Interviewer: The starting design is a nanobody with this sequence: QVQLQESGGGLVQPGGSLRLSCTASESIAIIFAMGWYRQISGKERELVARIRFPGSITDYSDSVKGRFTITRDNTKNTVYLQMNSLKRGDTAVYYCNAALLYDNEPQNIWGQGTQVTVSS

Its target is a WYL domain-containing protein from Pseudomonas: MELIADVHPQIATLLRETPLSHQQDLSDLPSEDWKRLHAKVPLDRETLWWIFGLNDNIRVHAPQVWVDEIRQRLRSMQAFYLEACPA

Here is the predicted structure of the unmutated complex.
């Protein structure tokens, strides 16, 4: 499964020295210092949990099943911590 | 601050076996890879075996393939190197290495080194 994500510059530094897999690419993004990551990784729970551990140092774009899972988790967390005040 | 706790090593006859272990001290570190490099006297440090934590993907140097096996403990930040069919040319100091993220800071950390001696 191909992971497509943007990563914080410090994560990109780690990934250059220690790629996630033999099939990894890091490229520049226009007008920002984050990097675009393409890497072939297993589509399994342990890999997704590892991605969750990177928290706000990664923005996942694909696979869509992981993007959807992340969004669902964020909605739940927002409900726990960031209660809206009526305007 | 993350530290690596190494164990194993020692003196063994040719054809013998040893098992090395290495544990990262902080449970909340996000580990990218752990493994061993070795330094044979008079030479530069070289990769022996590495396991990449997402996907548990392993890398071995050609000189150890089929004889050494790296594994990880499912419940800890611990890796093991099983070294079988040891040869005199495997005599070296073996250094645990970890590439990780701790407290939002990337770190590349080395152990103190473990002597492995293969001699009759």
């Amino acid at each position: 499964m191909e992971l497509i994500a943007d990563v914080h510059p410090q994560i990109a530094t780690l990934l250059r020295e220690t790629p996630l897999s033999h099939q990894q690419d890091l490229s520049d993004l226009p007008s920002e210092d984050w990097k675009r990551l393409h890497a072939k990784v297993p589509l399994d729970r342990e890999t997704l949990w590892w991605i969750f551990g990177l928290n706000d140092n990664i923005r996942v774009h694909a696979p869509q099943v992981w993007v959807d899972e992340i969004r669902q988790r964020l909605r739940s967390m927002q409900a726990f911590y960031l209660e809206a005040c009526p305007a | 601050q993350v530290q690596l706790q190494e164990s194993g090593g020692g003196l063994v006859q040719p054809g013998g076996s040893l098992r090395l272990s290495c544990t990262a001290s902080e449970s909340i570190a996000i580990i990218f890879a752990m493994g061993w490099y070795r330094q044979i006297s008079g030479k530069e440090r070289e990769l022996v075996a590495r396991i990449r934590f997402p996907g548990s993907i392993t890398d071995y140097s050609d000189s150890v393939k089929g004889r050494f096996t790296i594994t990880r403990d499912n419940t800890k930040n611990t890796v093991y190197l099983q070294m079988n069919s040891l040869k005199r040319g495997d005599t070296a100091v073996y250094y645990c290495n970890a590439a990780l993220l701790y407290d939002n800071e990337p770190q590349n950390i080395w152990g103190q080194g473990t002597q492995v001696t293969v001699s009759s």

Numbering each chain sequentially, how does the binder sit?

Designer: Every structure and binding effect here is computed, not measured. In CDR1, Phe32 nestles among the target's helical residues Ile11, Leu14, Leu15, Trp50 and Leu54. CDR2 follows the target loop from Pro19 to His22, while CDR3 reaches target Gln10, Ile11, Leu14, Thr18 and Asn57.

Interviewer: The backbone of Ile31 hydrogen-bonds to target Trp50, and Leu100 in CDR3 grazes target Leu14. Does the I31L, L100I mutant enhance binding?

Designer: No, predicted binding falls, and no reliable pose emerges. Both mutations preserve hydrophobicity but shift branching, so shape may matter at either site.

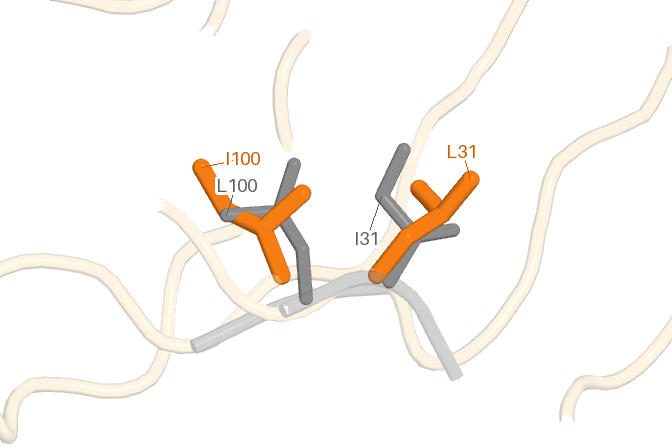
I31L and L100I, with old side chains gray and new ones orange; target residues, blue elsewhere, are too distant to draw. Dashes in these pictures mark polar contacts in a single prediction; the description keeps to bonds found in a majority of the models.

Interviewer: Ile30 in CDR1 rests on target Trp50 and Gly53, and Ala99 in CDR3 on target Thr18. Could I30N with A99D cost some grip?

Designer: Yes, the modelled grip loosens and the placement becomes uncertain. Asparagine may suit the nonpolar patch poorly, or aspartate may repel target Glu17.

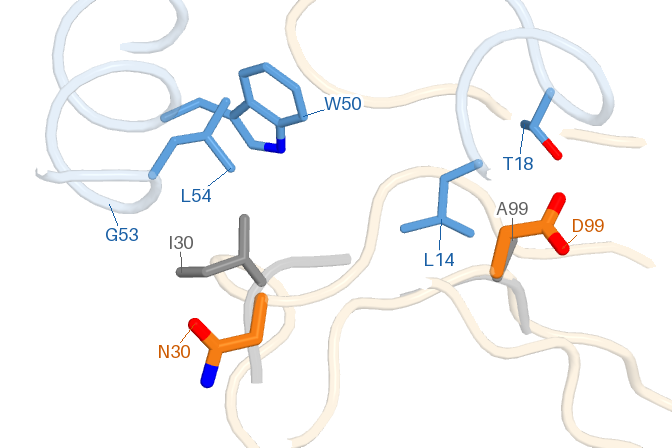
I30N and A99D laid onto the parent's pose, beside target Thr18, Trp50 and Gly53.

Interviewer: What's the likely effect of I30V alone, against that same patch?

Designer: Likely no real change. Valine still covers target Trp50 and Gly53, so the extra carbon seems dispensable. The parent sequence keeps isoleucine.

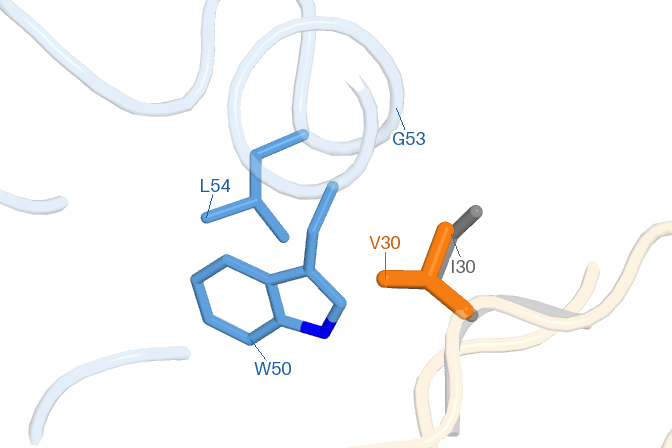
I30V with target Trp50, Gly53 and Leu54.

Interviewer: Phe32 occupies the hydrophobic cluster, and Asp59 in CDR2 hydrogen-bonds to target His22. Does F32V with D59S enhance binding?

Designer: No, binding is predicted to weaken, with no dependable pose. Valine probably underfills the cluster, though the shorter serine could also contribute.

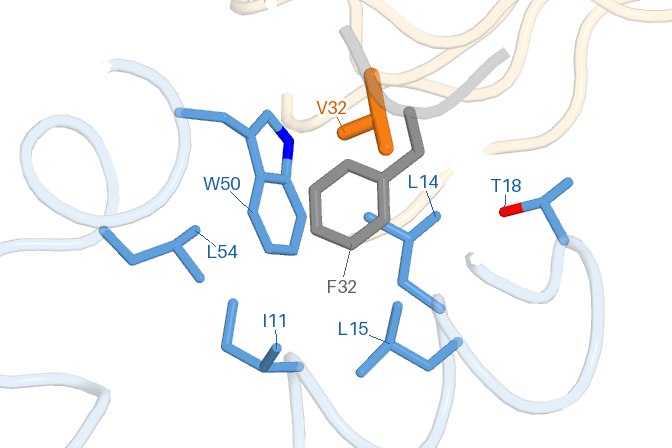
F32V among target Ile11, Leu14, Leu15, Trp50 and Leu54.

Interviewer: Phe53 in CDR2 has no steady partner, while Ala99 meets target Thr18 and Leu101 meets target Ile11. Could F53W, A99R and L101F loosen the grip?

Designer: No, the predicted grip tightens, and this becomes the parent sequence. Trp53 lies against target Trp50, Arg99 forms a salt bridge with target Glu17, and Phe101 spans target Ile11, Leu14 and Asn57. Added aromatic surface and charge pairing plausibly outweigh Asp59's lost hydrogen bond, but the credit can't be divided.

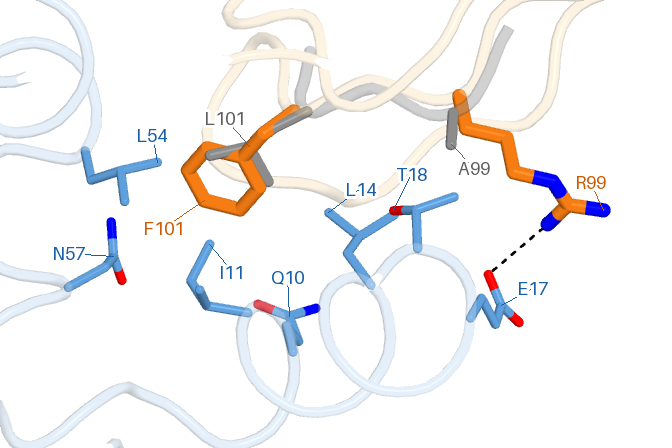
L101F and A99R with target Ile11, Leu14, Glu17 and Asn57.

Interviewer: Phe32 sits in its cluster, Pro54 in CDR2 touches target Leu20, Thr47 and Trp50, and Glu105 in CDR3 brushes target Gln10. What should we expect from F32Y, P54T and E105G?

Designer: Likely a large loss in binding, with the pose unresolved. Burying tyrosine's hydroxyl could be costly, and the other mutations may slacken their loops.

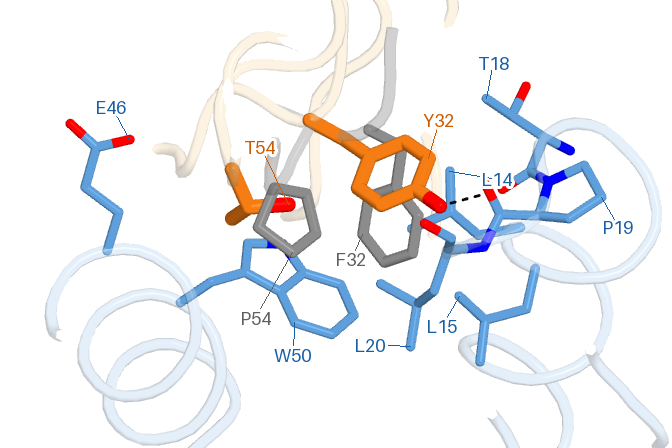
F32Y and P54T with target Leu14, Leu15, Leu20 and Trp50.

Interviewer: Trp53 leans on target Trp50. Does W53R enhance binding?

Designer: No, predicted binding is about the same. Arginine forms a salt bridge with target Glu46, apparently offsetting the lost aromatic contact. Tryptophan stays.

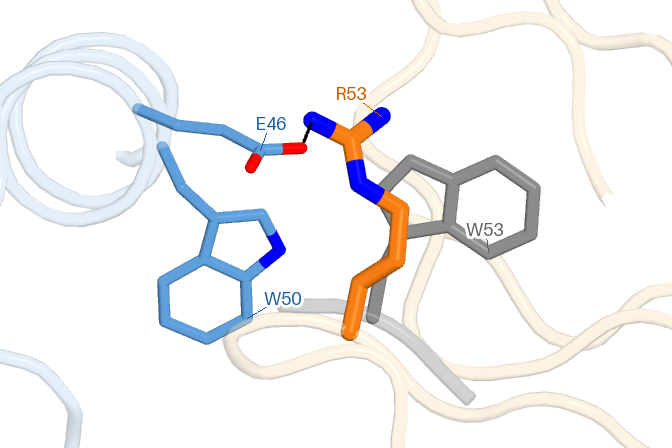
W53R with target Glu46 and Trp50.

Interviewer: Leu100 only skims target Leu14. Could L100R cost some grip?

Designer: Yes, the computed grip loosens. Arginine skims the same residue, so the contacts don't explain the loss.

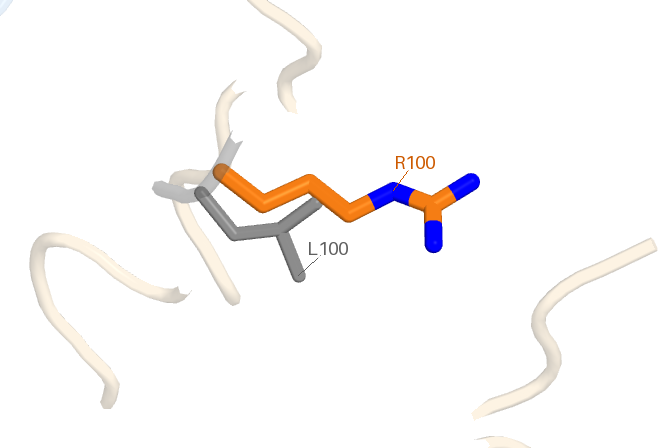
L100R, with no target residue near enough to draw.

Interviewer: What's the likely effect of P54D, where proline meets target Leu20, Thr47 and Trp50?

Designer: Likely a loss in binding. Aspartate gives up those contacts and merely grazes target Pro42, although the binder's Trp53 gains some packing. A carboxylate probably suits this largely nonpolar spot near target Glu46 less than proline's ring does.

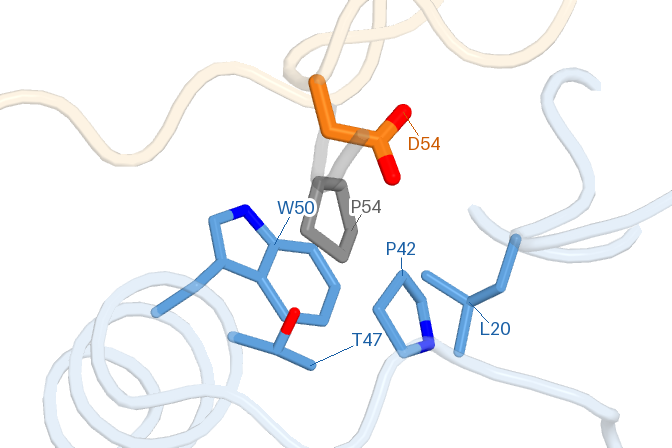
P54D with target Leu20, Pro42, Thr47 and Trp50.

Interviewer: Ile30 now touches target Trp50, Gly53 and Leu54. Does I30V enhance binding in this parent sequence?

Designer: Yes, predicted binding improves, and valine is carried forward. Its partners are unchanged, so the contacts offer no explanation. Since this mutation is neutral in the starting design, its value seems to depend on the surrounding sequence.

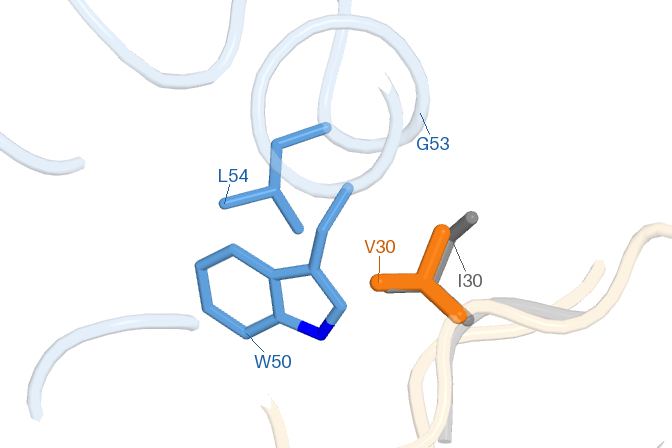
I30V beside target Trp50, Gly53 and Leu54.

Interviewer: Could F32P, in the target's hydrophobic cluster, cost some grip?

Designer: Yes, the predicted grip loosens greatly, leaving no trustworthy pose. Proline probably can't fill the phenyl ring's space and may distort CDR1.

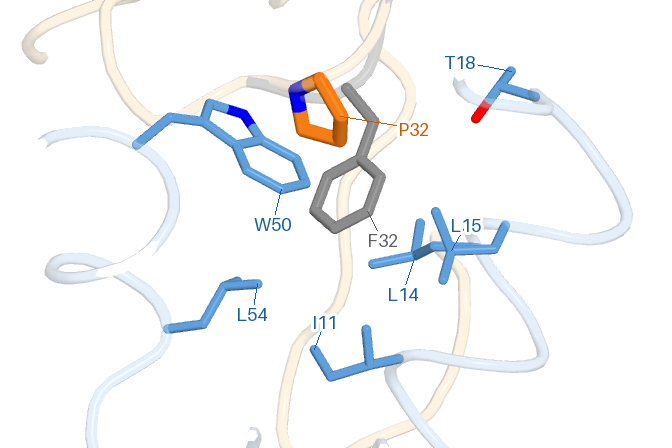
F32P laid onto the parent's pose, among target Ile11, Leu14, Leu15, Trp50 and Leu54.

Interviewer: Phe101 contacts target Ile11, Leu14, Leu54 and Asn57. What's F101I likely to do?

Designer: It likely weakens binding. Isoleucine retains only target Ile11 and Leu14, suggesting that the ring's reach matters.

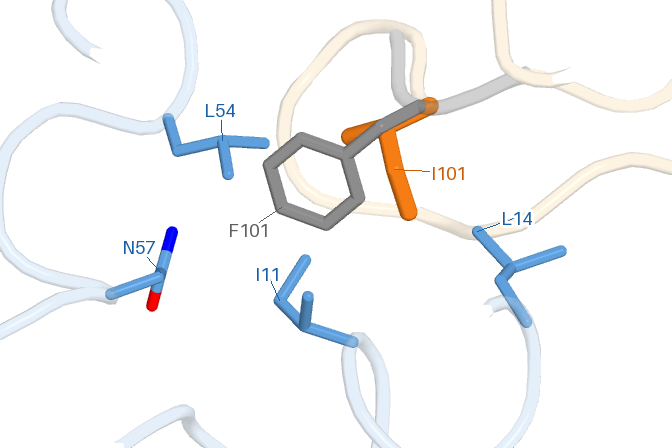
F101I with target Ile11, Leu14, Leu54 and Asn57.

Interviewer: Phe32 remains in its cluster, and Asn104 in CDR3 hydrogen-bonds to target Asn57. Does the F32L, N104L mutant enhance binding?

Designer: No, predicted binding drops sharply, and the binder can't be placed reliably. Leucine offers less surface than phenylalanine and can't make asparagine's side-chain hydrogen bond. Either could be responsible.

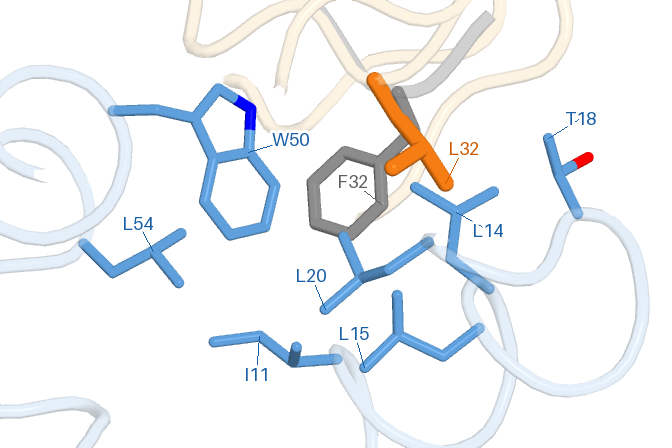
F32L among target Ile11, Leu14, Leu15, Trp50 and Leu54.

Interviewer: Pro106 in CDR3 rests against target Gln10 and Leu14. Could P106A loosen the grip?

Designer: No, the modelled grip tightens, and alanine joins the parent sequence. It keeps both contacts and adds a backbone hydrogen bond to target Gln10, which the binder's Phe101 now touches too. Replacing proline frees a backbone NH and relaxes the local geometry, which may permit that bond.

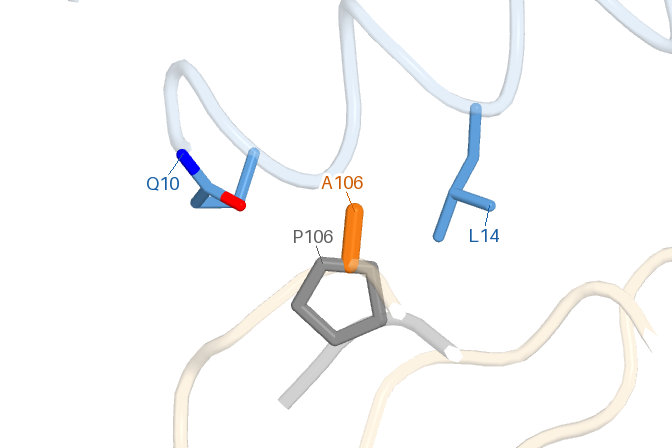
P106A with target Gln10 and Leu14.

Interviewer: Leu100 brushes target Leu14, Phe101 reaches from target Gln10 across to Asn57, and Ala106 has that new bond. What's the likely effect of L100M, F101L and A106P?

Designer: Likely a large loss. Met100 stays peripheral, Leu101 keeps only target Ile11, and Pro106 lacks the hydrogen bond. The latter two changes fit the earlier single mutants, though methionine may contribute.

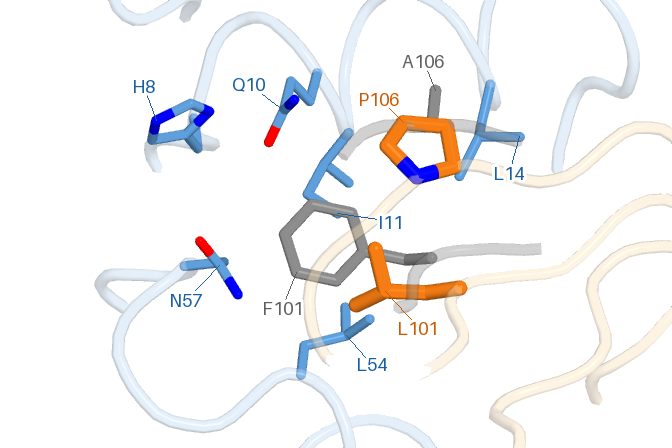
F101L and A106P with target Gln10, Ile11, Leu14, Leu54 and Asn57.

Interviewer: Ser56 in CDR2 has no stable contact, and Glu105 hardly reaches target Gln10. Does S56G with E105M enhance binding?

Designer: Yes, computed binding improves, and both mutations are kept. Met105 settles against target Gln10, while Gly56 still has no steady partner. The added packing is a plausible cause, but glycine could also ease the CDR2 turn.

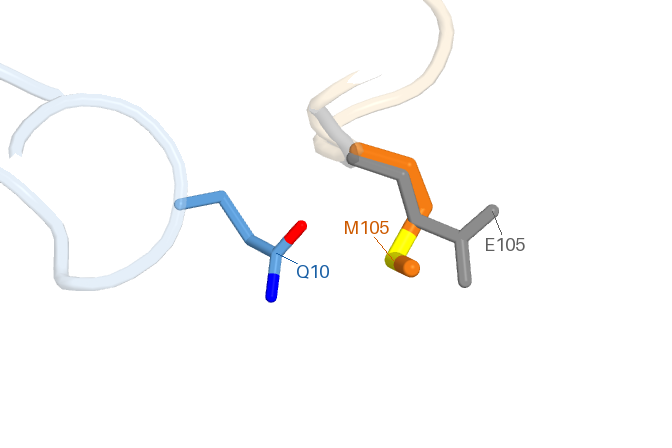
E105M with target Gln10.

Interviewer: Val30 sits on target Trp50, Gly53 and Leu54. Could V30L cost some grip?

Designer: Yes, the predicted grip loosens greatly. Leucine keeps those partners, but the binder's Asn104 loses its hydrogen bond to target Asn57. Different branching may nudge the binder out of position.

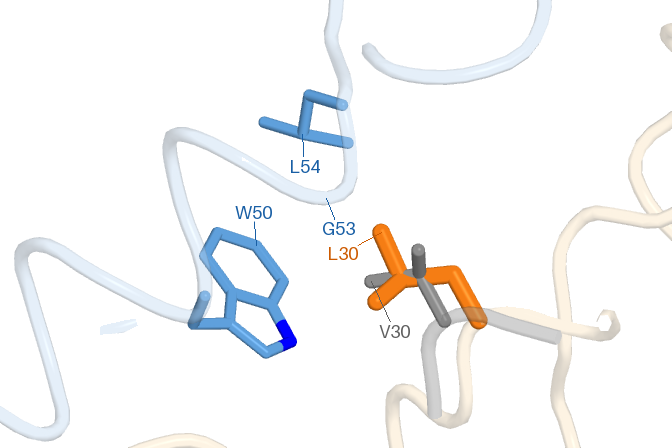
V30L with target Trp50, Gly53 and Leu54.

Interviewer: And the likely effect of V30Y, on that same patch?

Designer: Likely a loss. Tyrosine keeps the packing and hydrogen-bonds to target Trp50's backbone, yet Asn104's bond to target Asn57 again disappears. Tyrosine does less harm than leucine, so size alone isn't the explanation. The site may prefer branching next to the backbone, as in valine and isoleucine.

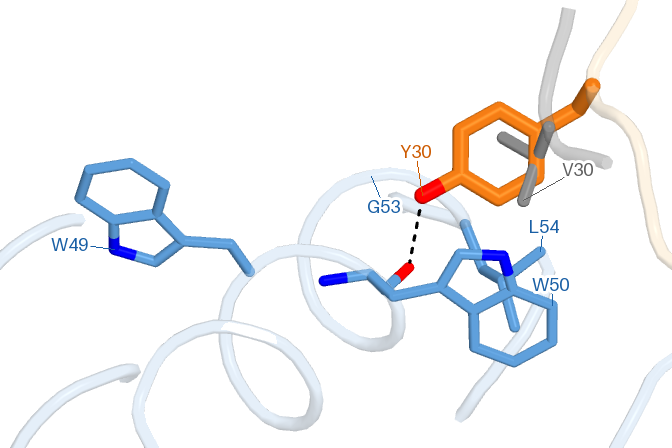
V30Y with target Trp49, Trp50, Gly53 and Leu54.

Interviewer: Which design comes out best?

Designer: The one carrying I30V, F53W, S56G, A99R, L101F, E105M and P106A. It has a confidently modelled interface and is predicted to bind far better than the start: QVQLQESGGGLVQPGGSLRLSCTASESIAVIFAMGWYRQISGKERELVARIRWPGGITDYSDSVKGRFTITRDNTKNTVYLQMNSLKRGDTAVYYCNARLFYDNMAQNIWGQGTQVTVSS

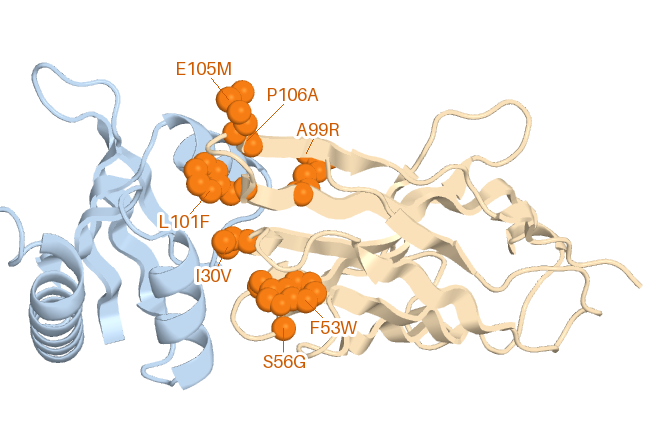
The final complex, with the target pale blue, the binder pale orange and side chains that differ from the start as orange spheres.

Interviewer: So what does this target want from a binder?

Designer: The predictions favor phenylalanines at binder positions 32 and 101, covering the hydrophobic surface around target Ile11, Leu14 and Leu54. Around target Trp50, they favor compact Val30 and Pro54, while binder position 53 accepts either tryptophan for packing or arginine for a salt bridge.

At the polar edges, the favored design pairs Arg99 with target Glu17, Asn104 with target Asn57, and Met105 and Ala106 with target Gln10. Of those, only Ala106 has support from a single mutation.

The predictions argue against replacing Phe32, shrinking Phe101, or placing leucine or tyrosine at 30, aspartate at 54, arginine at 100 or proline at 106. Hydrophobicity alone seems insufficient here, since side chains of similar chemistry but different shape fare very differently.